Q: The target is a DUF1878 family protein from Neobacillus, possibly just one domain of it: MDKYEMLAEKINMLEFHQKLLLEVVDHPSKKFTRLIIESGLSESEVNHFYSICDKLSKKLEEQKAEGYVYFHPLFDELSISMPDKLDIGQTIKACLSQNLYKSLFQEFEKVIEPS

The starting design is a 64-residue minibinder: MSKKEKRKAIKKKLDERKKKIKQLEKEVERSEKNGEDNDEEIIEDLEKIIEMHEEIIEILNEES

Predicted complex (target, then binder):
């Protein structure tokens, strides 16, 4: 990747975070939005994360319909596939606080908080 | 500082940050199109934008 492609990508991320900071100013309770900014995620990395969550949410609903009650393999898939910059525990809590993928992250919260 | 004053201060800093990002875009464009050696200017503006980001985060995290 040459110098100008690297700079263009950096500028795009700064513009993306500029928009997110404006959202947080008006809605300070948006903890996942803050996590994106603090973790330094690009817009493409965020879209990748949402794609994973969409896929896993569909798998969760299918498995629940089939009578499954244990979803650790779906949790493991998220942990492997999500952007490396994101901490899984922080991500679960942040997404729940914004009601993002609620069914999915309610199940995954049980995995990290066994009591 | 009240929550309203904090929000206003942050929005002012965000406006300044947006202007710096646009300035940086122009500097990079000049460097690419004209082959100008303005790396020092680009680095300074990047550092300032990062500093503004950190300042905004500090204000957001302050107790009201």
């Amino acid at each position: 990747m040459d110098k100008y492609e690297m700079l263009a990508e950096k500028i795009n991320m700064l513009e993306f975070h500029q928009k997110l900071l404006l959202e947080v100013v008006d809605h300070p309770s948006k903890k996942f939005t803050r996590l994106i900014i603090e973790s330094g995620l690009s817009e493409s990395e965020v879209n990748h994360f949402y794609s994973i969550c969409d896929k896993l949410s569909k798998k969760l609903e299918e498995q629940k319909a089939e009578g499954y009650v244990y979803f650790h393999p779906l949790f493991d898939e998220l942990s492997i596939s999500m952007p490396d910059k994101l901490d899984i525990g922080q991500t679960i809590k942040a997404c729940l606080s914004q009601n993002l993928y609620k069914s999915l992250f309610q199940e995954f919260e049980k995995v990290i908080e066994p009591s | 500082m009240s929550k309203k004053e904090k929000r206003k201060a942050i929005k002012k800093k965000l406006d300044e940050r947006k202007k710096k990002i646009k300035q940086l875009e122009k500097e990079v464009e000049r460097s690419e199109k004209n082959g100008e050696d303005n790396d020092e200017e680009i680095i300074e503006d990047l550092e300032k934008i990062i500093e503004m980001h950190e300042e905004i985060i500090e204000i957001l995290n302050e107790e009201s």

Where do they meet?

A: The binder's two helices lie along a largely helical stretch of the target, from Lys3 to Glu38. There, the target's Tyr4, Leu7, Ile11, Leu14, Leu21 and Val25 offer a hydrophobic strip, with polar and charged residues alongside. All structures and binding changes here are computed, with nothing measured at the bench.

Q: Binder Ile21 rests against target Leu14 and Glu15, while binder Ile43 has no steady contact. Would skipping p.Ile21Tyr with p.Ile43Glu mean missing a better binder?

A: No, predicted binding falls sharply. The variant has no reliable pose, so its contacts can't be read, and neither mutation can be singled out.

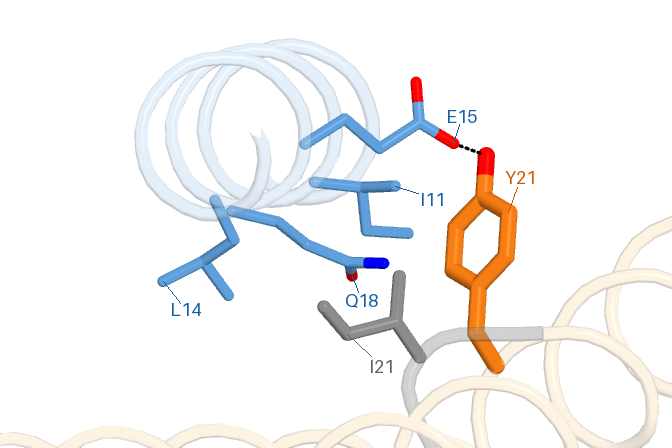
The p.Ile21Tyr site with target Ile11, Leu14, Glu15 and Gln18, showing the old side chain in gray, the new in orange and the target in blue. Dashes in these pictures mark polar contacts in a single prediction; the text goes by what most predictions agree on, which may be fewer bonds.

Q: Binder Leu24 touches target Ile11. Would p.Leu24Phe bind less well than the working design, still the starting sequence?

A: Yes, less well, by prediction. Phenylalanine still meets Ile11, so the contacts don't explain the loss.

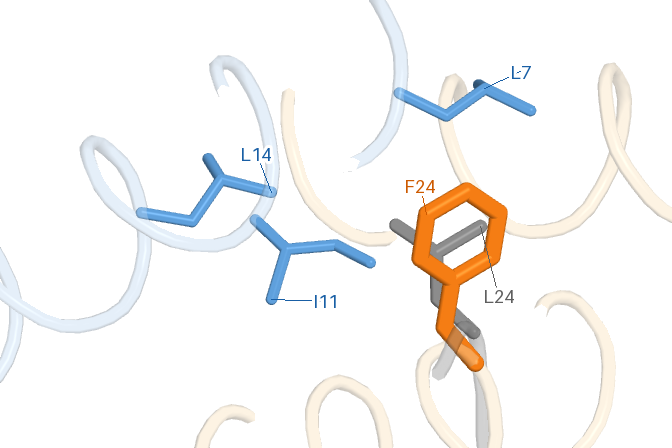
The p.Leu24Phe site with target Leu7, Ile11 and Leu14.

Q: Binder Arg17 hydrogen-bonds to target Gln18 and the backbone of target Leu14. Briefly, what about p.Arg17Gln plus p.Leu24His, at that Ile11 contact?

A: Modelled binding is badly impaired. Gln17 keeps only the Gln18 bond, His24 finds no steady partner, and binder Val28 loses target Leu7. Polar histidine may suit the hydrophobic strip poorly, though the two effects can't be separated.

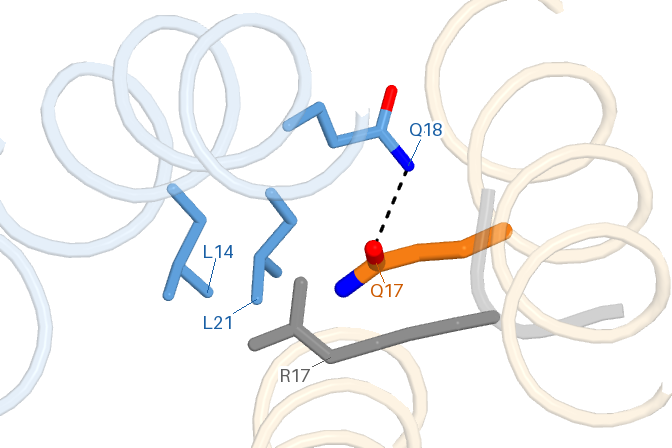
The p.Arg17Gln site with target Leu14, Gln18 and Leu21.

Q: And p.Ile21Tyr alone, replacing the isoleucine against target Leu14 and Glu15: good idea or bad?

A: Bad: expected binding drops steeply, again without a trustworthy pose. Tyrosine is enough by itself, probably because its ring is too bulky for this spot.

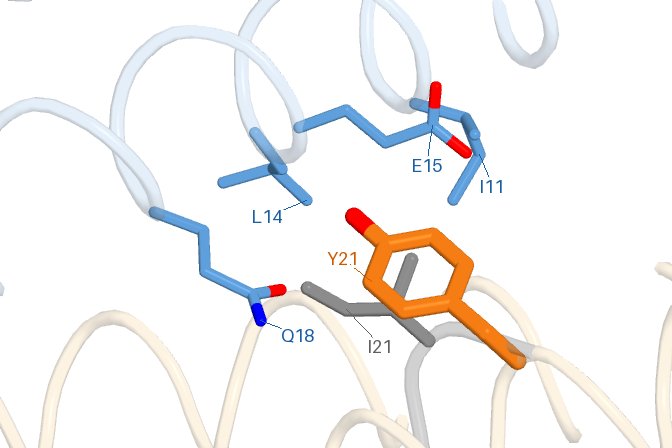
The p.Ile21Tyr site with target Ile11, Leu14, Glu15 and Gln18.

Q: Binder Leu14 sits against target Leu21 and Leu22, with a backbone hydrogen bond to Gln18. Binder Leu46 grazes target Leu7, Lys10 and Leu14. Does p.Leu14Gln with p.Leu46Lys raise, lower or preserve binding?

A: It greatly lowers predicted binding, and no convincing pose emerges. Both mutations put polar groups toward target leucines, where shedding water is likely costly. Either could be responsible.

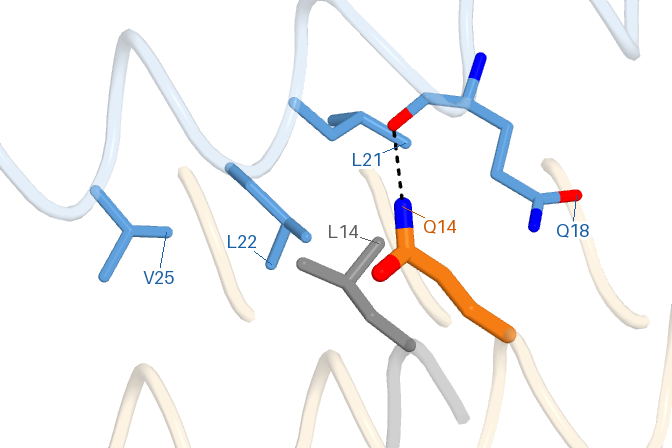
The p.Leu14Gln site with target Gln18, Leu21, Leu22 and Val25.

Q: Binder Ile21 lies on target Leu14 and Glu15, and binder His53 on target Ile37. If I drop p.Ile21Trp with p.His53Val, do I miss a better binder?

A: No, computed binding is far weaker. The binder docks differently, with Trp21 on target Ile11 and Val53 on target Leu14. That fits the idea that position 21 lacks room for a ring, although valine may contribute.

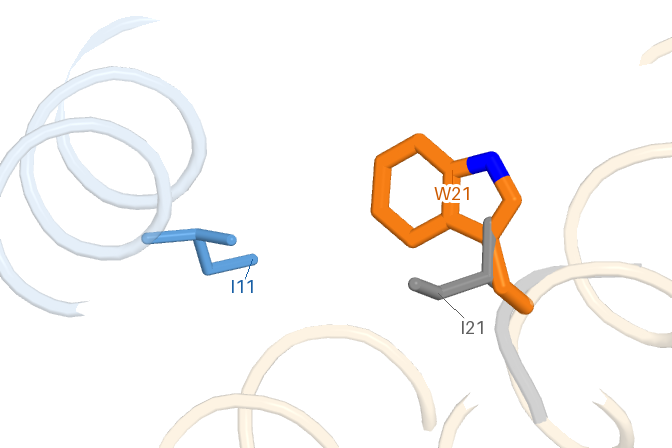
The p.Ile21Trp site with target Ile11, the old binder laid onto the new pose.

Q: Binder Val28 contacts target Leu7, and binder Asn61 hydrogen-bonds to target Arg34. Would p.Val28Tyr with p.Asn61Gln weaken binding?

A: Yes, the predicted loss is large. Tyr28 reaches target Tyr4, Leu7 and Ile11, but binder Ser31 stops packing against Tyr4, and Gln61 only brushes target Arg34 and Glu38. Crowding or the lost hydrogen bond could be at fault, and a side chain that touches more needn't fit better.

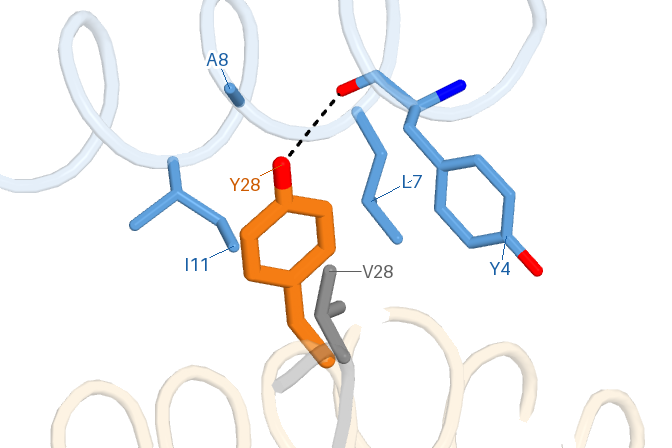
The p.Val28Tyr site with target Tyr4, Leu7, Ala8 and Ile11.

Q: Briefly, what does p.Arg17Ala do, replacing the arginine bonded to target Leu14 and Gln18?

A: It improves predicted binding and becomes the working design. Ala17 hardly reaches Gln18, but binder Ile21 now packs against it, binder Leu46 meets target Lys10, and binder His53 shifts from target Ile37 to Leu14. Removing a long side chain may let the helices settle better. Losing arginine's bonds is therefore an unlikely explanation for the earlier p.Arg17Gln variant.

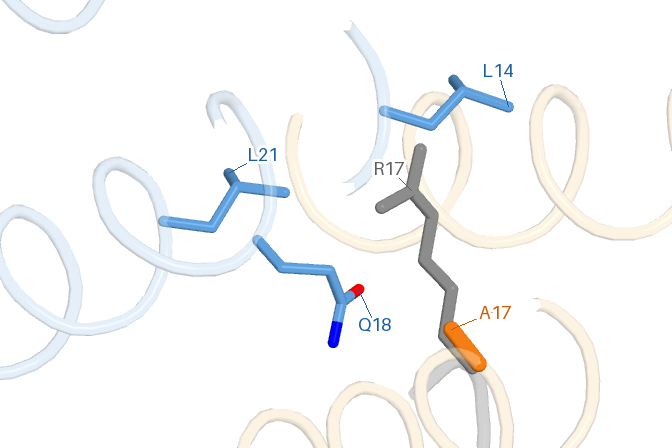
The p.Arg17Ala site with target Leu14, Gln18 and Leu21.

Q: Binder Arg7 now touches target Val25 and pairs with Asp26. Binder His53 lies among target Leu14, His17, Gln18 and Leu21, hydrogen-bonding to Gln18. Is p.Arg7Leu with p.His53Val a good idea?

A: A bad one: modelled binding collapses, leaving no dependable pose. Leucine can't form the salt bridge, and valine is probably too short for histidine's niche. Both variants with Val53 fare very poorly, but neither isolates it.

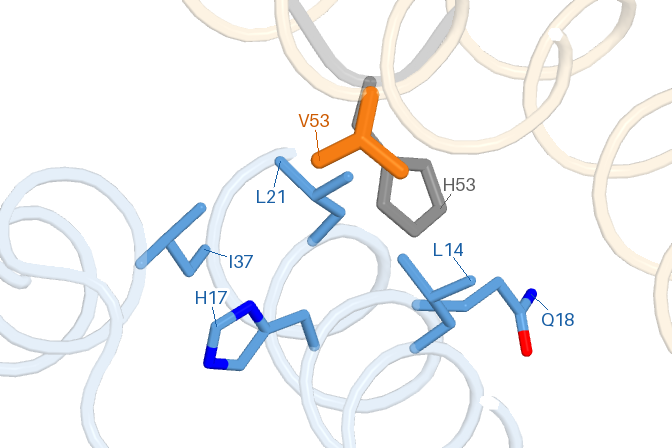
The p.His53Val site with target Leu14, His17, Gln18, Leu21 and Ile37.

Q: Binder Glu25 touches target Ile11 and sits near the like-charged Glu15. Binder Asp39 forms a salt bridge with target Lys3. Which way does p.Glu25Arg with p.Asp39Ala move binding?

A: Upward, in the prediction, so both join the working design. Arg25 keeps Ile11, hydrogen-bonds to target Asn12 and pairs with Glu15. Ala39 makes little contact, but binder Asp37 takes over the Lys3 bridge. Turning repulsion into attraction plausibly helps, though the credit belongs to the pair.

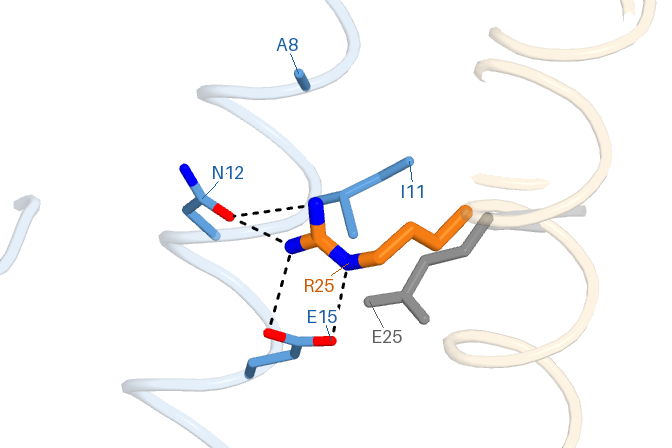
The p.Glu25Arg site with target Ala8, Ile11, Asn12 and Glu15.

Q: Binder Lys11 leans on target Val25 and pairs with Asp26. Would leaving out p.Lys11Tyr cost me a better binder?

A: No, it is predicted to bind about the same, and Lys11 stays. Tyrosine covers target Leu22 and Val25 while binder Arg7 picks up Asp26, perhaps offsetting the lost bridge.

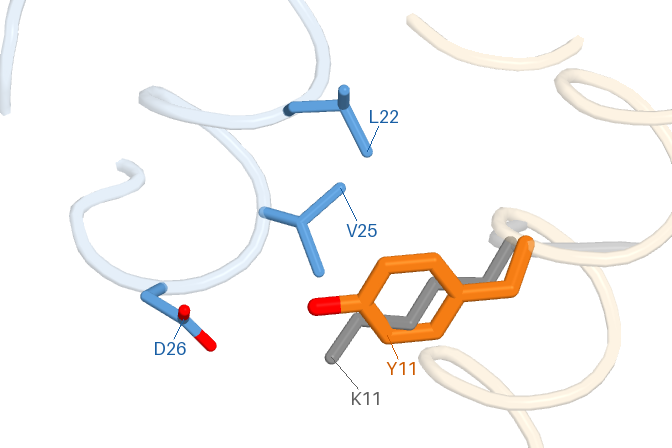
The p.Lys11Tyr site with target Leu22, Val25 and Asp26.

Q: Binder His53 still lies among target Leu14, His17, Gln18 and Leu21, bonded to Gln18. Would p.His53Met bind less well?

A: No, about as well in the model, and histidine is retained. Methionine packs against His17, Gln18 and Leu21 without the hydrogen bond, suggesting that filling this space matters more than the bond.

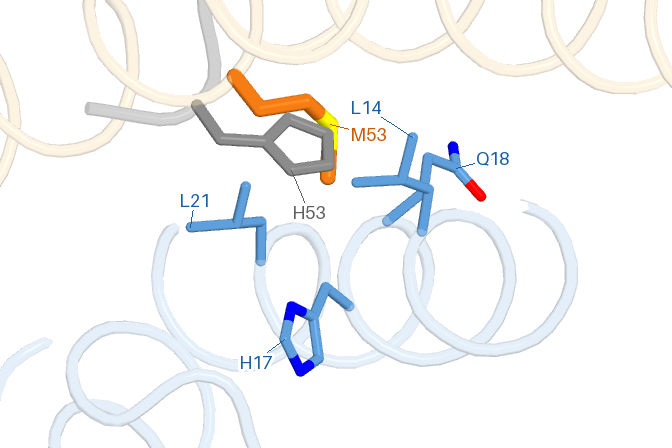
The p.His53Met site with target Leu14, His17, Gln18 and Leu21.

Q: Binder Arg25 engages target Ile11, Asn12 and Glu15, and binder Asn61 bonds to target Arg34. In short, p.Arg25Ile with p.Asn61Glu?

A: The pair impairs predicted binding. Ile25 keeps only Ile11. Glu61 forms a salt bridge with Arg34 but lands near the target's Glu38. Lost polar contacts and new repulsion may both count.

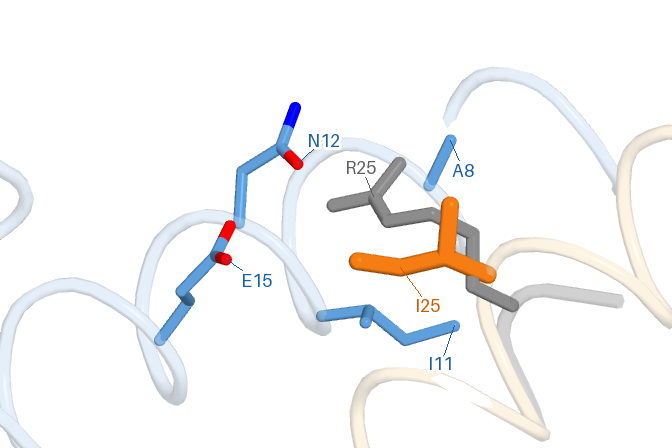
The p.Arg25Ile site with target Ala8, Ile11, Asn12 and Glu15.

Q: Binder Ile43 now touches target Leu7, and Asn61 has its bond to target Arg34. Good idea or bad: p.Ile43Glu with p.Asn61Lys?

A: Good: computed affinity rises, and both enter the working design. Glu43 keeps Leu7 and pairs with target Lys10, while Lys61 lies along Arg34 and pairs with target Glu38. Each adds a complementary charge, which probably helps, but their shares are unknown. Glu43 also appears in the first variant, where Tyr21 suffices to explain the drop.

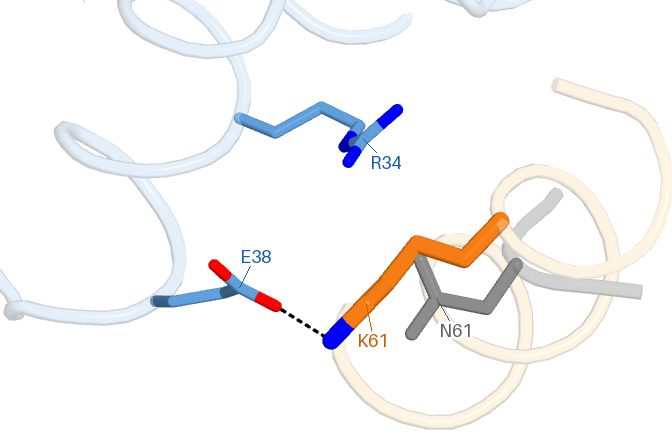
The p.Asn61Lys site with target Arg34 and Glu38.

Q: Binder Arg25 contacts target Ile11, Asn12 and Glu15, and binder Glu43 contacts target Leu7 and Lys10. Does p.Arg25Val with p.Glu43Leu raise, lower or preserve binding?

A: It lowers expected binding, so neither is kept. Val25 scarcely reaches Ile11 or Glu15. Leu43 touches Leu7 and Lys10 without a salt bridge, and binder Glu47 loses its own bridge to Lys10. Hydrophobic contact seems a poor substitute for these charge pairs.

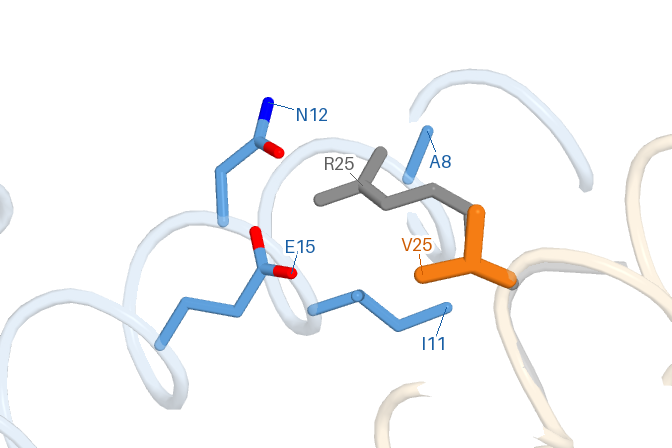
The p.Arg25Val site with target Ala8, Ile11, Asn12 and Glu15.

Q: Binder Arg7 and Ile10 both touch target Val25, and Arg7 bonds to its backbone. Would I miss a better binder by passing over p.Arg7Lys with p.Ile10Ala?

A: No, predicted binding holds about steady, and the working design is unchanged. Lys7 still meets Val25, Ala10 barely does, and binder Lys11 loses target Asp26. Gains elsewhere, such as binder His53 against target Leu14, may compensate.

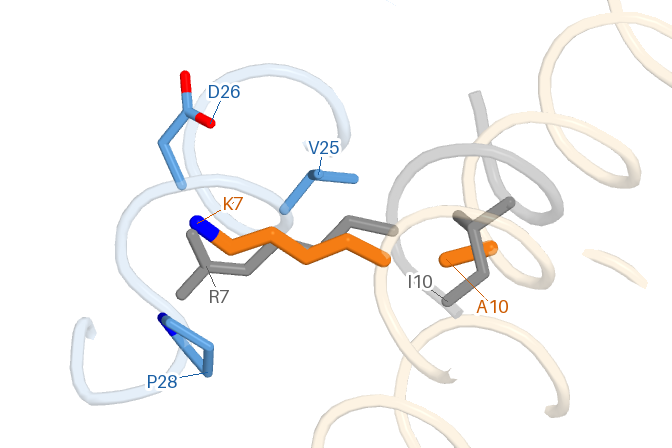
The p.Arg7Lys and p.Ile10Ala sites with target Val25, Asp26 and Pro28.

Q: Which design comes out best overall?

A: The one carrying p.Arg17Ala, p.Glu25Arg, p.Asp39Ala, p.Ile43Glu and p.Asn61Lys. It is predicted to bind far better than the start, with a confidently modelled interface.

Its sequence is: MSKKEKRKAIKKKLDEAKKKIKQLRKEVERSEKNGEDNAEEIEEDLEKIIEMHEEIIEILKEES

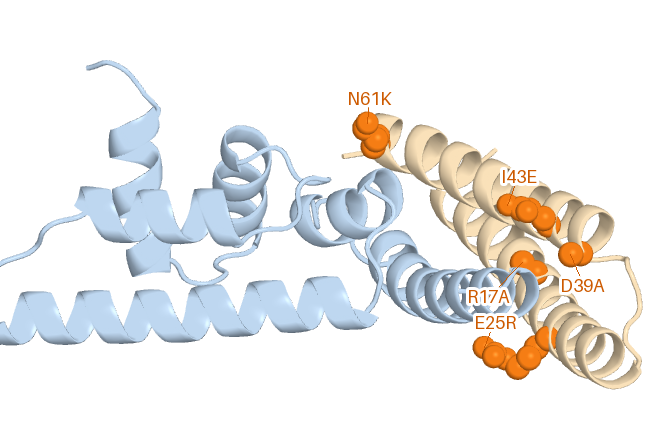
The whole final complex, with the target in pale blue, the binder in pale orange and side chains that differ from the start as orange spheres.

Q: So what does this target want from a binder?

A: The predictions favor aliphatic side chains along its hydrophobic strip: binder Leu14 against target Leu21 and Leu22, Ile21 and Leu46 around target Leu14, and Val28 against target Tyr4 and Leu7. Binder position 17 does better with alanine than arginine, while 53 accepts histidine or methionine.

Around that strip they favor matched charges, though these come from paired mutations: binder Arg25 for target Glu15, Glu43 for target Lys10 and Lys61 for target Glu38. The end near target Val25 and Asp26 appears more forgiving.

They argue against aromatic rings at binder positions 21 and 24. Less certainly, they disfavor tyrosine at 28, polar residues at 14 and 46, valine at 53, hydrophobic replacements for Arg25, and acidic side chains facing the target's Glu15 or Glu38.